User: The target is a response regulator receiver protein from Bacteria division CPR2.

Target sequence: MKVLITDDSEFMRLIIKAALQEVDPNLEIFEAENGDVAVEIYRENRPEMVFLDIIMPVKNGIMAMEEIRQLNPNVKIVIVTSVGQEEMVNKANELGVNAFIPKPFQPQEIKDVFTQLRGM

Starting binder: SRKKKIRKKIKKLFKKVRKLLKKFQKKISKHESGREENMKLLKLMLKFFKKMEKIAKKDLSEEELKKIENNLIQMKEFLEKQIEVLENQ

Co-folded model of the target and the binder:
């Protein structure tokens, strides 16, 4: 199974990656530092699940999610972010986000969401 | 140069925190360590991270600091949350 993790923080990517690998050590995990890189990796590799932060330089997570949804309406998208702005949350919901994990989070929240969405 | 040494020092501290974080997450998943051991690991990571934050605030330009400040804040909040959860168990 292929998973993409997008966050401009290398520590956040490390935390999420380690949590996912504890559930399934055989995952093929791709990492992106911004929305543009995330879309490029998605186009080339077609991951089945994408973890996205909203606040990123160059292309934010909402813009990236919108482009990825146009490429594949069935991809599982998890938003992981510190942003509580109602407008951005509403936009993510309109685009069909599959789960929302606020920062700071427990690694178990990553594992639970991954396991739930993979089973669907 | 002095700026190069500062960046290497910060990178070295990031590497230490990264190793401790991987160890912490592995031990929790395997239930190989108790609450006290997990608390010690988290506090050690926070100590290295606070040292890195102190160096960055003193020795980096405002422009360089702004580029990493959000990353530093997010990681600090993550570590403090983990410590808080253990303290309440």
């Amino acid at each position: 199974m292929k998973v993409l993790i997008t966050d401009d923080s290398e520590f956040m990517r490390l935390i999420i990656k380690a949590a996912l690998q504890e559930v399934d050590p055989n995952l093929e995990i791709f990492e992106a530092e911004n929305g543009d890189v995330a879309v490029e990796i998605y186009r080339e590799n077609r991951p089945e699940m994408v973890f996205l932060d909203i606040i990123m330089p160059v292309k934010n997570g909402i813009m990236a999610m919108e482009e990825i949804r146009q490429l594949n309406p069935n991809v599982k998208i998890v938003i992981v972010t510190s942003v509580g702005q109602e407008e951005m949350v509403n936009k993510a919901n309109e685009l069909g986000v599959n789960a929302f994990i606020p920062k700071p989070f427990q690694p178990q929240e990553i594992k639970d969401v991954f396991t739930q969405l993979r089973g669907m | 140069s002095r700026k190069k040494k500062i960046r290497k020092k910060i990178k070295k501290l990031f590497k230490k925190v990264r190793k401790l974080l991987k160890k912490f997450q592995k031990k929790i998943s395997k239930h190989e360590s108790g609450r006290e051991e997990n608390m010690k690991l988290l506090k050690l990571m926070l100590k290295f991270f606070k040292k890195m934050e102190k160096i960055a605030k003193k020795d980096l330009s405002e422009e360089e600091l702004k580029k990493i400040e959000n990353n530093l804040i997010q990681m600090k909040e993550f570590l403090e949350k983990q410590i808080e959860v253990l303290e309440n168990q």

Reply: All structures and binding changes here come from a computational model, not from measurement.

User: Do the binder changes Q74Y and K81L improve predicted complementarity with the target?

Reply: No, predicted binding is about the same, so the starting design remains the incumbent. On the binder's third helix, Gln74 hydrogen-bonds to target Lys103. Tyr74 gives up that bond but still lies against target Met12 and Lys103, and reaches Ser9. Leu81 keeps the old lysine's contact with target Pro104 and adds Phe105. The extra packing may offset the lost bond.

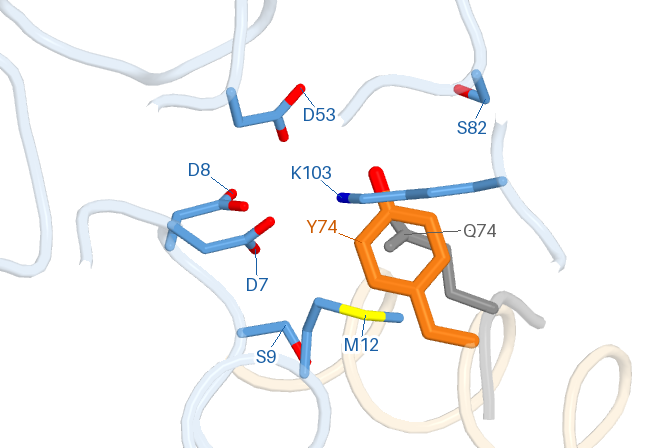
Q74Y near target Ser9, Met12 and Lys103, with the old side chain gray, the new one orange and target residues blue. Throughout, dashed lines are the polar contacts of just the one model drawn; a bond that most other predictions lack is treated as absent in the text.

User: I need a binder at least as good as the incumbent. Does M75Y with V85S clear that bar?

Reply: No, it is predicted to fall far short, and has no reliable docking position. In the incumbent, Met75 rests on target Phe11 and Val85 on target Gln106. A rigid tyrosine may crowd the Phe11 ring, while serine offers less surface than valine.

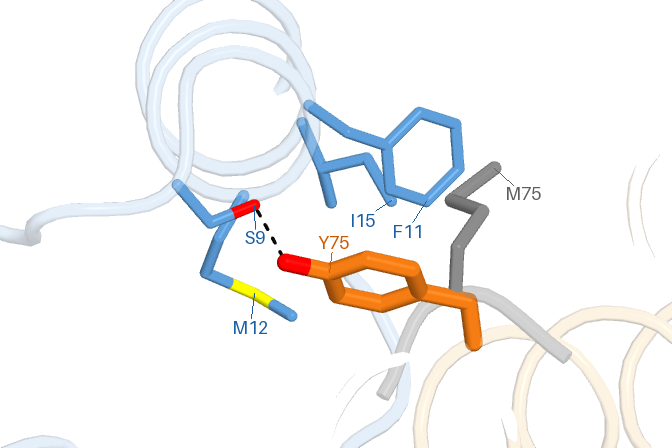
M75Y beside target Ser9, Phe11, Met12 and Ile15.

User: Does V17F with Q82I weaken or strengthen the association?

Reply: It greatly weakens the predicted association, leaving the binder's placement uncertain. Val17, on the first helix, touches target Phe11, where a ring may not fit. Binder Gln82 hydrogen-bonds to target Gln106 and the backbone of Phe105, which an isoleucine side chain cannot do.

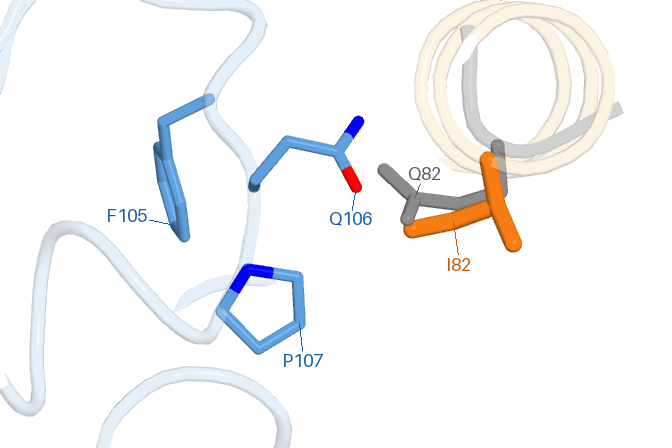
Q82I laid onto the earlier pose, near target Phe105, Gln106 and Pro107.

User: Do R18F and M75W make for a better fit?

Reply: No, predicted binding is much worse, and no convincing complex forms. These changes replace flexible binder side chains, Arg18 against target Leu14 and Met75 against target Phe11, with large rings. The target patch is hydrophobic, but may lack room for them.

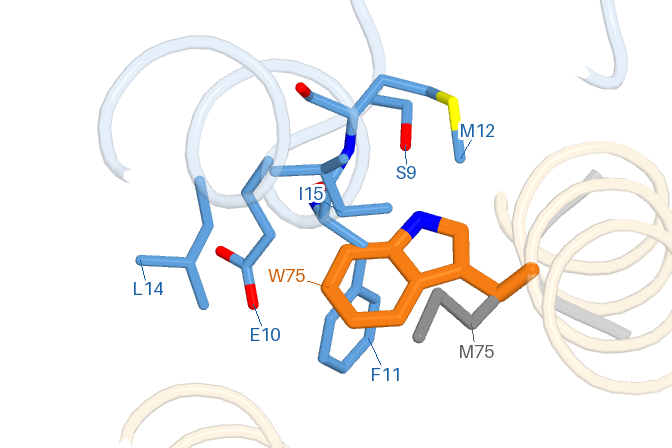
M75W laid onto the earlier pose, near target Phe11, Met12 and Ile15.

User: Is the variant with Q25N, N71T and Q82S at least as good as the incumbent?

Reply: No, it falls far below in the predictions, without a dependable pose. Each original residue hydrogen-bonds to the target: Gln25 to the Ile15 backbone, Asn71 to Ser9, and Gln82 to Phe105 and Gln106. The replacements are polar but shorter, and may not reach those partners.

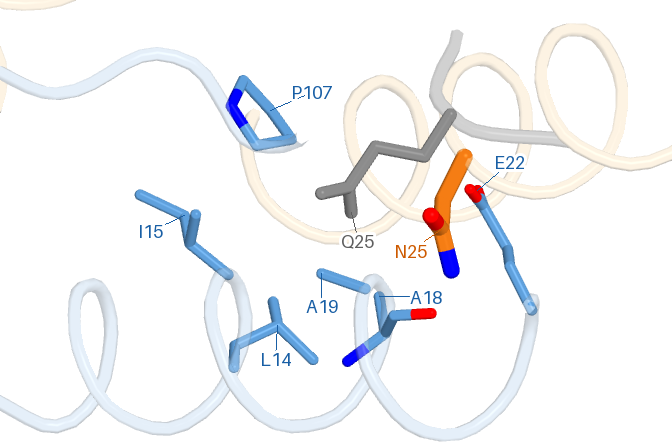
Q25N laid onto the earlier pose, near target Ile15, Ala18 and Ala19.

User: Which way do Q25K and V85E move the association?

Reply: They weaken it sharply in the model, which cannot place the binder with confidence. Lys25 brings a charge to the largely nonpolar surface around target Ile15, and Glu85 puts another where valine meets target Gln106. Shedding water from either could be costly.

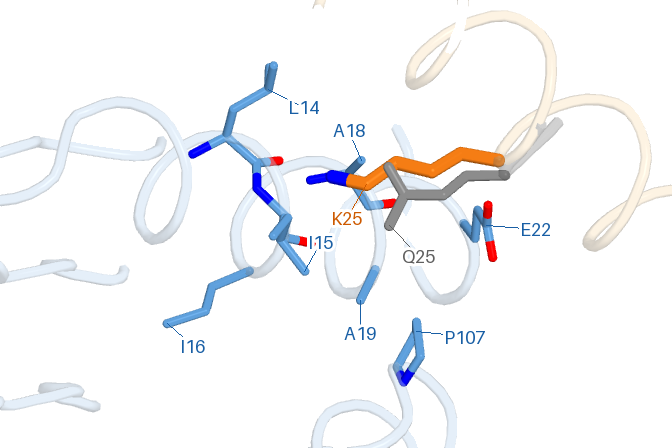
Q25K laid onto the earlier pose, near target Leu14, Ile15 and Ala18.

User: Does F14Q with V85I improve complementarity?

Reply: No, predicted binding worsens. Gln14 still touches target Phe11 and Ile85 still touches target Gln106, but the aromatic pairing of binder Phe14 with Phe11 is gone. Binder Gln25 and Gln82 also lose their hydrogen bonds to the target backbone, and a new contact from binder Phe49 to target Phe11 apparently does not compensate.

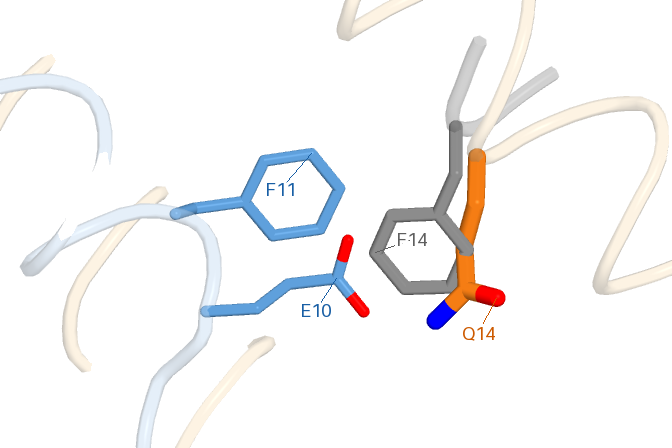
F14Q beside target Glu10 and Phe11.

User: Does E77L with F78L hold up against the incumbent?

Reply: No, it is predicted to be far worse, with no trustworthy binding arrangement. Binder Glu77 only grazes target Pro104, whereas Phe78 spans target Ile15 and Pro107. Leucine may be too small to bridge them, making F78L the likelier cause, though it is not tested alone.

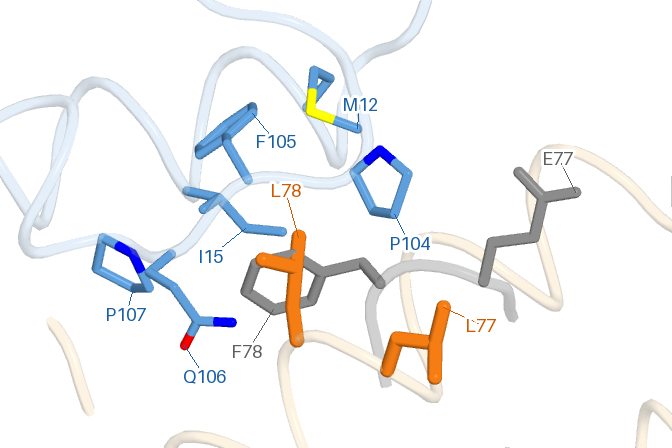
F78L and E77L near target Ile15, Pro104 and Pro107.

User: Does Q25K paired with E77M strengthen or weaken the association?

Reply: It weakens the predicted association. Lys25 loses glutamine's bond to the target Ile15 backbone and leans on target Leu14 instead. Met77 merely skims the target loop from Pro104 to Gln106. A pose survives this time, which hints that V85E contributes to the larger loss in the earlier Q25K variant.

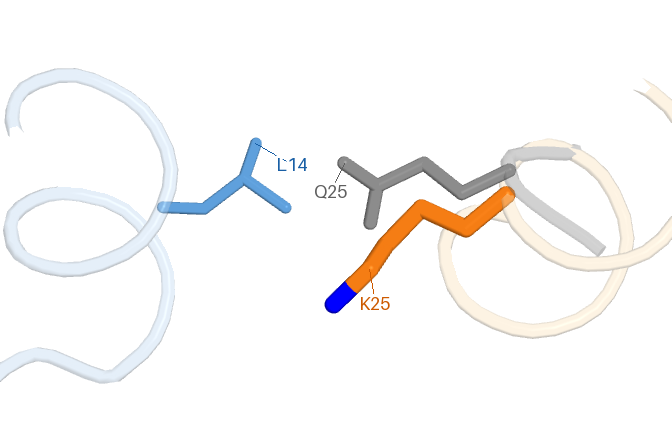
Q25K beside target Leu14, with the old binder laid onto the new pose.

User: Is complementarity better with L21F, Q25E and F49Y?

Reply: No, modelled binding is far worse, and the docking is unresolved. Binder Leu21 fits against target Leu14 and Ile15, where phenylalanine may be too bulky. Glu25 cannot donate glutamine's hydrogen bond and adds charge near that nonpolar patch. Phe49, on the second helix, has no lasting target contact in the incumbent.

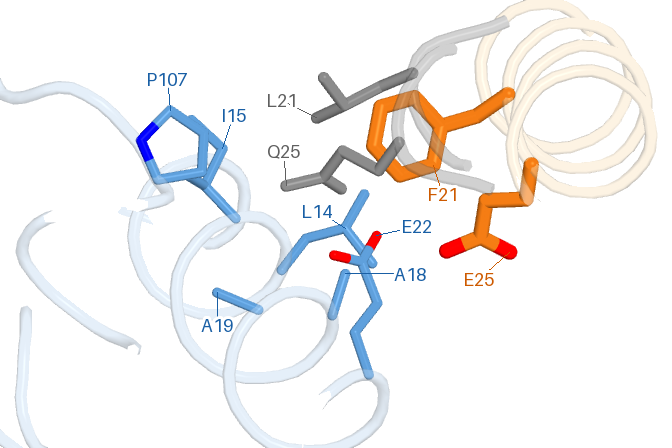
Q25E and L21F laid onto the earlier pose, near target Leu14, Ile15 and Glu22.

User: Does K11R with R18K meet the incumbent's standard?

Reply: Yes, it surpasses it in predicted binding and becomes the incumbent. Binder position 11 has no steady target contact either way, and Lys18 lies on target Leu14 as arginine does, so these contacts do not explain the gain. Small shifts elsewhere may matter: binder Asn71 gains a hydrogen bond to the target Phe11 backbone, and binder Leu21 reaches Phe11 as Val17 leaves it.

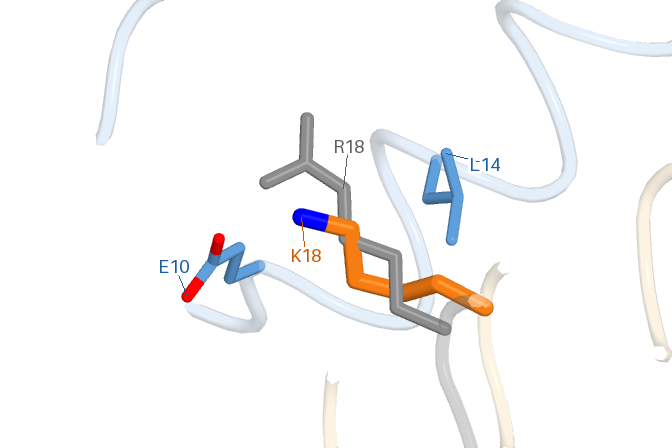
R18K beside target Glu10 and Leu14.

User: Do K18R and Q74N tighten or loosen the association?

Reply: They loosen it, by prediction. The restored Arg18 forms a salt bridge with target Glu10, but the shorter Asn74 keeps only target Met12, losing Ser9 and the hydrogen bond to Lys103. Binder Asn71 also loses its bonds to the backbone of target Glu10 and Phe11. These losses plausibly outweigh the salt bridge.

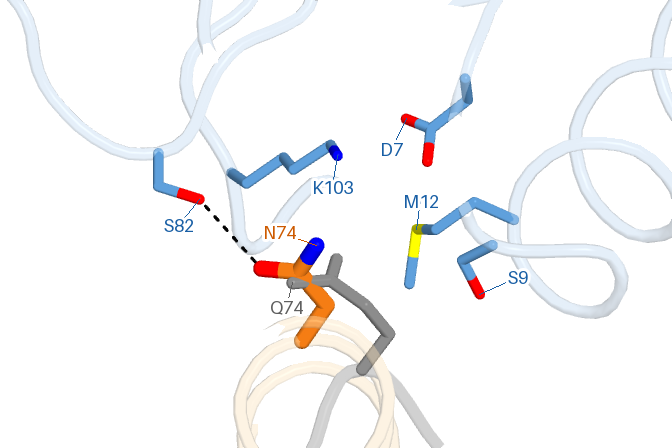
Q74N near target Ser9, Met12 and Lys103.

User: Do K30R, L65Y and M75L improve the fit to the target?

Reply: Yes, predicted binding improves greatly, and this is the new incumbent. Arg30, on the first helix, forms a salt bridge with target Glu22, where lysine makes no steady contact. Leu75 takes over methionine's place on target Phe11, and binder Val17 and Lys18 now pack there too. Tyr65, like the leucine before it, has no stable target contact. The charge pair and a snugger fit around Phe11 are both plausible causes.

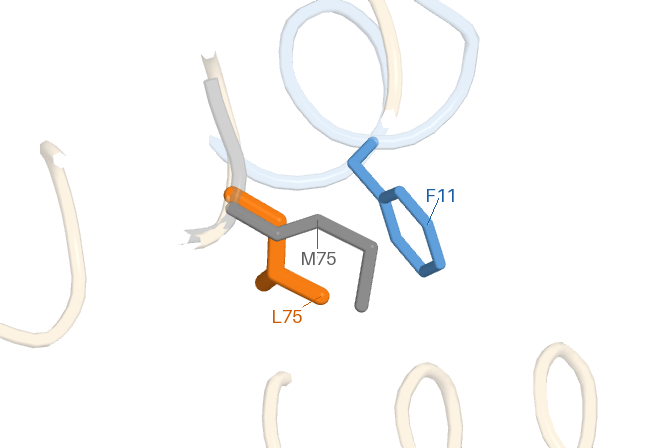
M75L against target Phe11.

User: Does the variant with Q74K, E77R and Q82Y at least match that incumbent?

Reply: No, it falls far short in the model, and its pose is unreliable. Lys74 and Arg77 add positive charge near target Lys103, replacing a hydrogen-bond partner with likely repulsion. Tyr82 probably cannot reproduce glutamine's bonds to target Phe105 and Gln106.

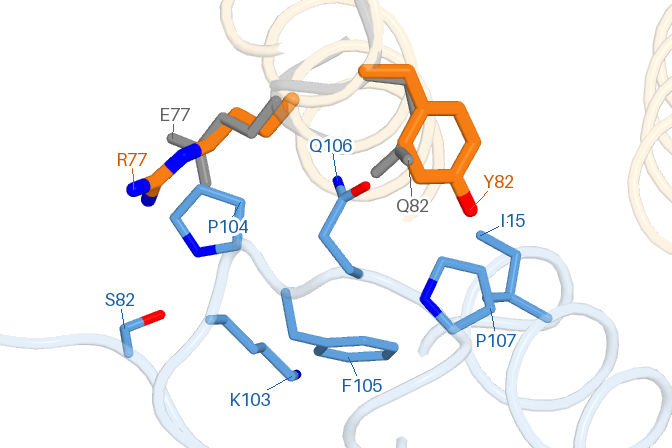
Q82Y and E77R laid onto the earlier pose, near target Lys103, Phe105 and Gln106.

User: Do Q25I and K26R weaken or strengthen the association?

Reply: They strengthen the predicted association, and both are carried into the new incumbent. Ile25 gives up the backbone hydrogen bond and the contact with target Pro107, but nestles against target Ile15, Ala18 and Ala19, while binder Ile28 picks up Pro107. Arg26 rests on target Glu22 as lysine does. Nonpolar packing at position 25 may thus be worth more than the bond, consistent with the poorer variants carrying asparagine, lysine or glutamate there.

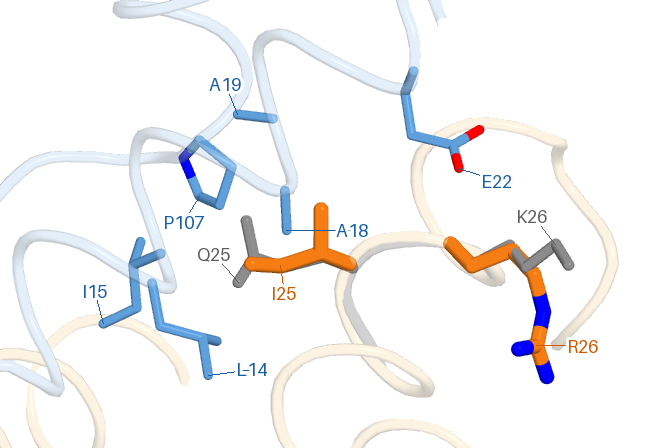
Q25I and K26R near target Ile15, Ala18, Ala19 and Glu22.

User: Does L21E with R26Y improve complementarity?

Reply: No, computed binding worsens greatly, and the binder finds no settled position. Glu21 would bury a charge where leucine covers target Leu14 and Ile15. Tyr26 also removes a positive charge beside target Glu22.

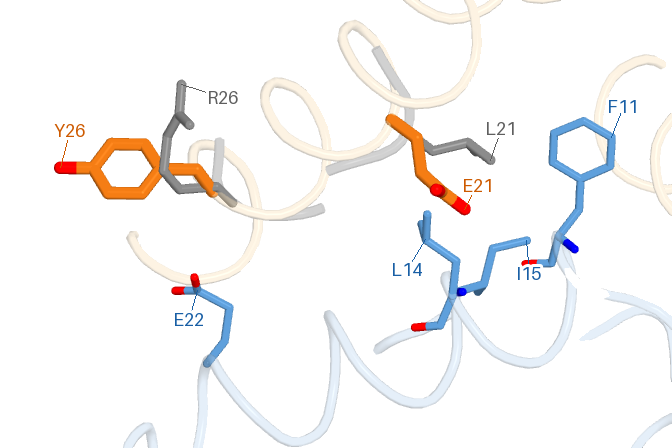
L21E and R26Y laid onto the earlier pose, near target Leu14, Ile15 and Glu22.

User: Does S29A with L75M clear the incumbent's bar?

Reply: No, its predicted binding falls short. Ala29 still touches target Glu22 but lacks the hydroxyl through which serine bonds to target Lys111. Met75 stays on target Phe11, joined by binder Met52. The missing hydrogen bond is the most visible loss.

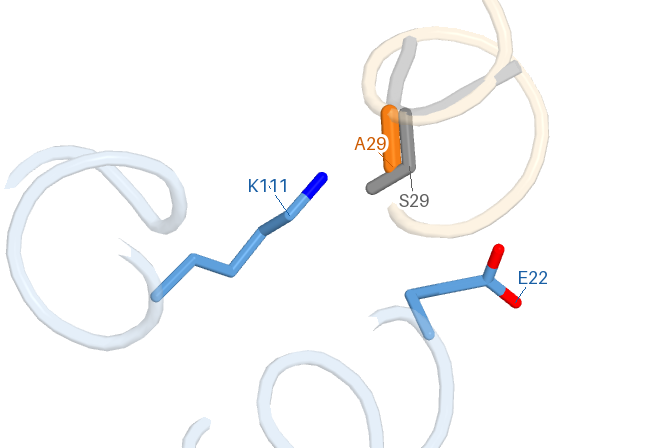
S29A between target Glu22 and Lys111.

User: Do K18A, K22L and L75M strengthen or weaken the association?

Reply: Neither: predicted binding is about level, and the incumbent stays. Ala18 loses the salt bridge to target Glu10 and most of lysine's packing, while Leu22 leaves target Leu14 and only brushes target Ala18. Met75 keeps target Phe11. New contacts, from binder Phe14 to target Leu14 and binder Phe78 to target Phe11, may compensate. Since L75M is tolerated here, S29A looks the likelier cause of the previous decline.

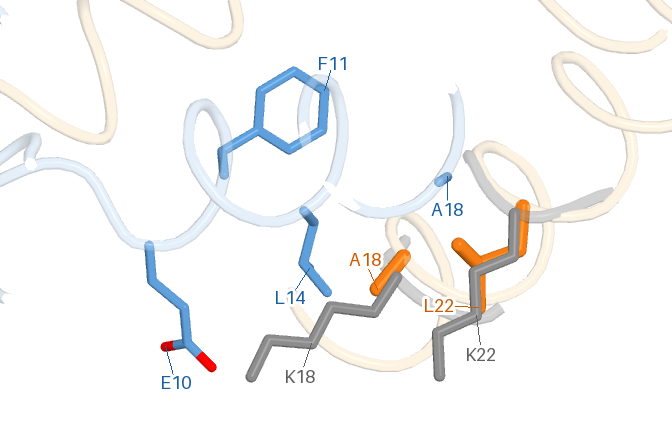
K18A and K22L near target Glu10, Phe11, Leu14 and Ala18.

User: Which design is best overall, and what does this target want?

Reply: The best carries K11R, R18K, Q25I, K26R, K30R, L65Y and M75L. It is predicted to bind far better than the start, with a confidently modelled interface.

Final sequence: SRKKKIRKKIRKLFKKVKKLLKKFIRKISRHESGREENMKLLKLMLKFFKKMEKIAKKDLSEEEYKKIENNLIQLKEFLEKQIEVLENQ

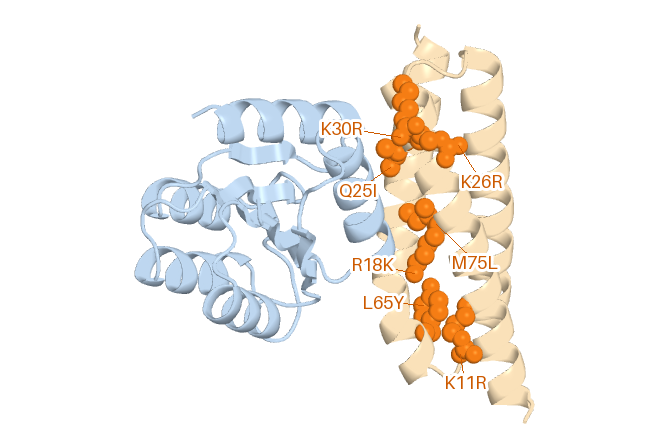
The final complex, with the target pale blue, the binder pale orange and side chains that differ from the start as orange spheres.

Because the changes come in groups, preferences at single positions are inferences. The predictions favor a close-fitting hydrophobic center from the binder's first and third helices: Phe14, Val17 and Leu75 around target Phe11, Leu21 on target Leu14 and Ile15, Ile25 on target Ile15, Ala18 and Ala19, and Phe78 across target Ile15 and Pro107. Methionine can also serve at position 75.

Around that center, they favor neutral hydrogen-bonding side chains of the right length: binder Asn71 at target Ser9 and the nearby backbone, Gln74 at target Lys103, Gln82 at target Phe105 and Gln106, and Ser29 at target Lys111. Binder Arg26 and Arg30 suit the acidic target Glu22. The salt bridge from binder Lys18 to target Glu10 appears dispensable, as does the bond from Gln74 when tyrosine packs in its place.

The predictions disfavor variants with new aromatic rings at binder positions 17, 18, 21 or 75, charges at 21 or 25, smaller side chains at 14 or 78, positive charge near target Lys103, or any tested replacement of binder Gln82.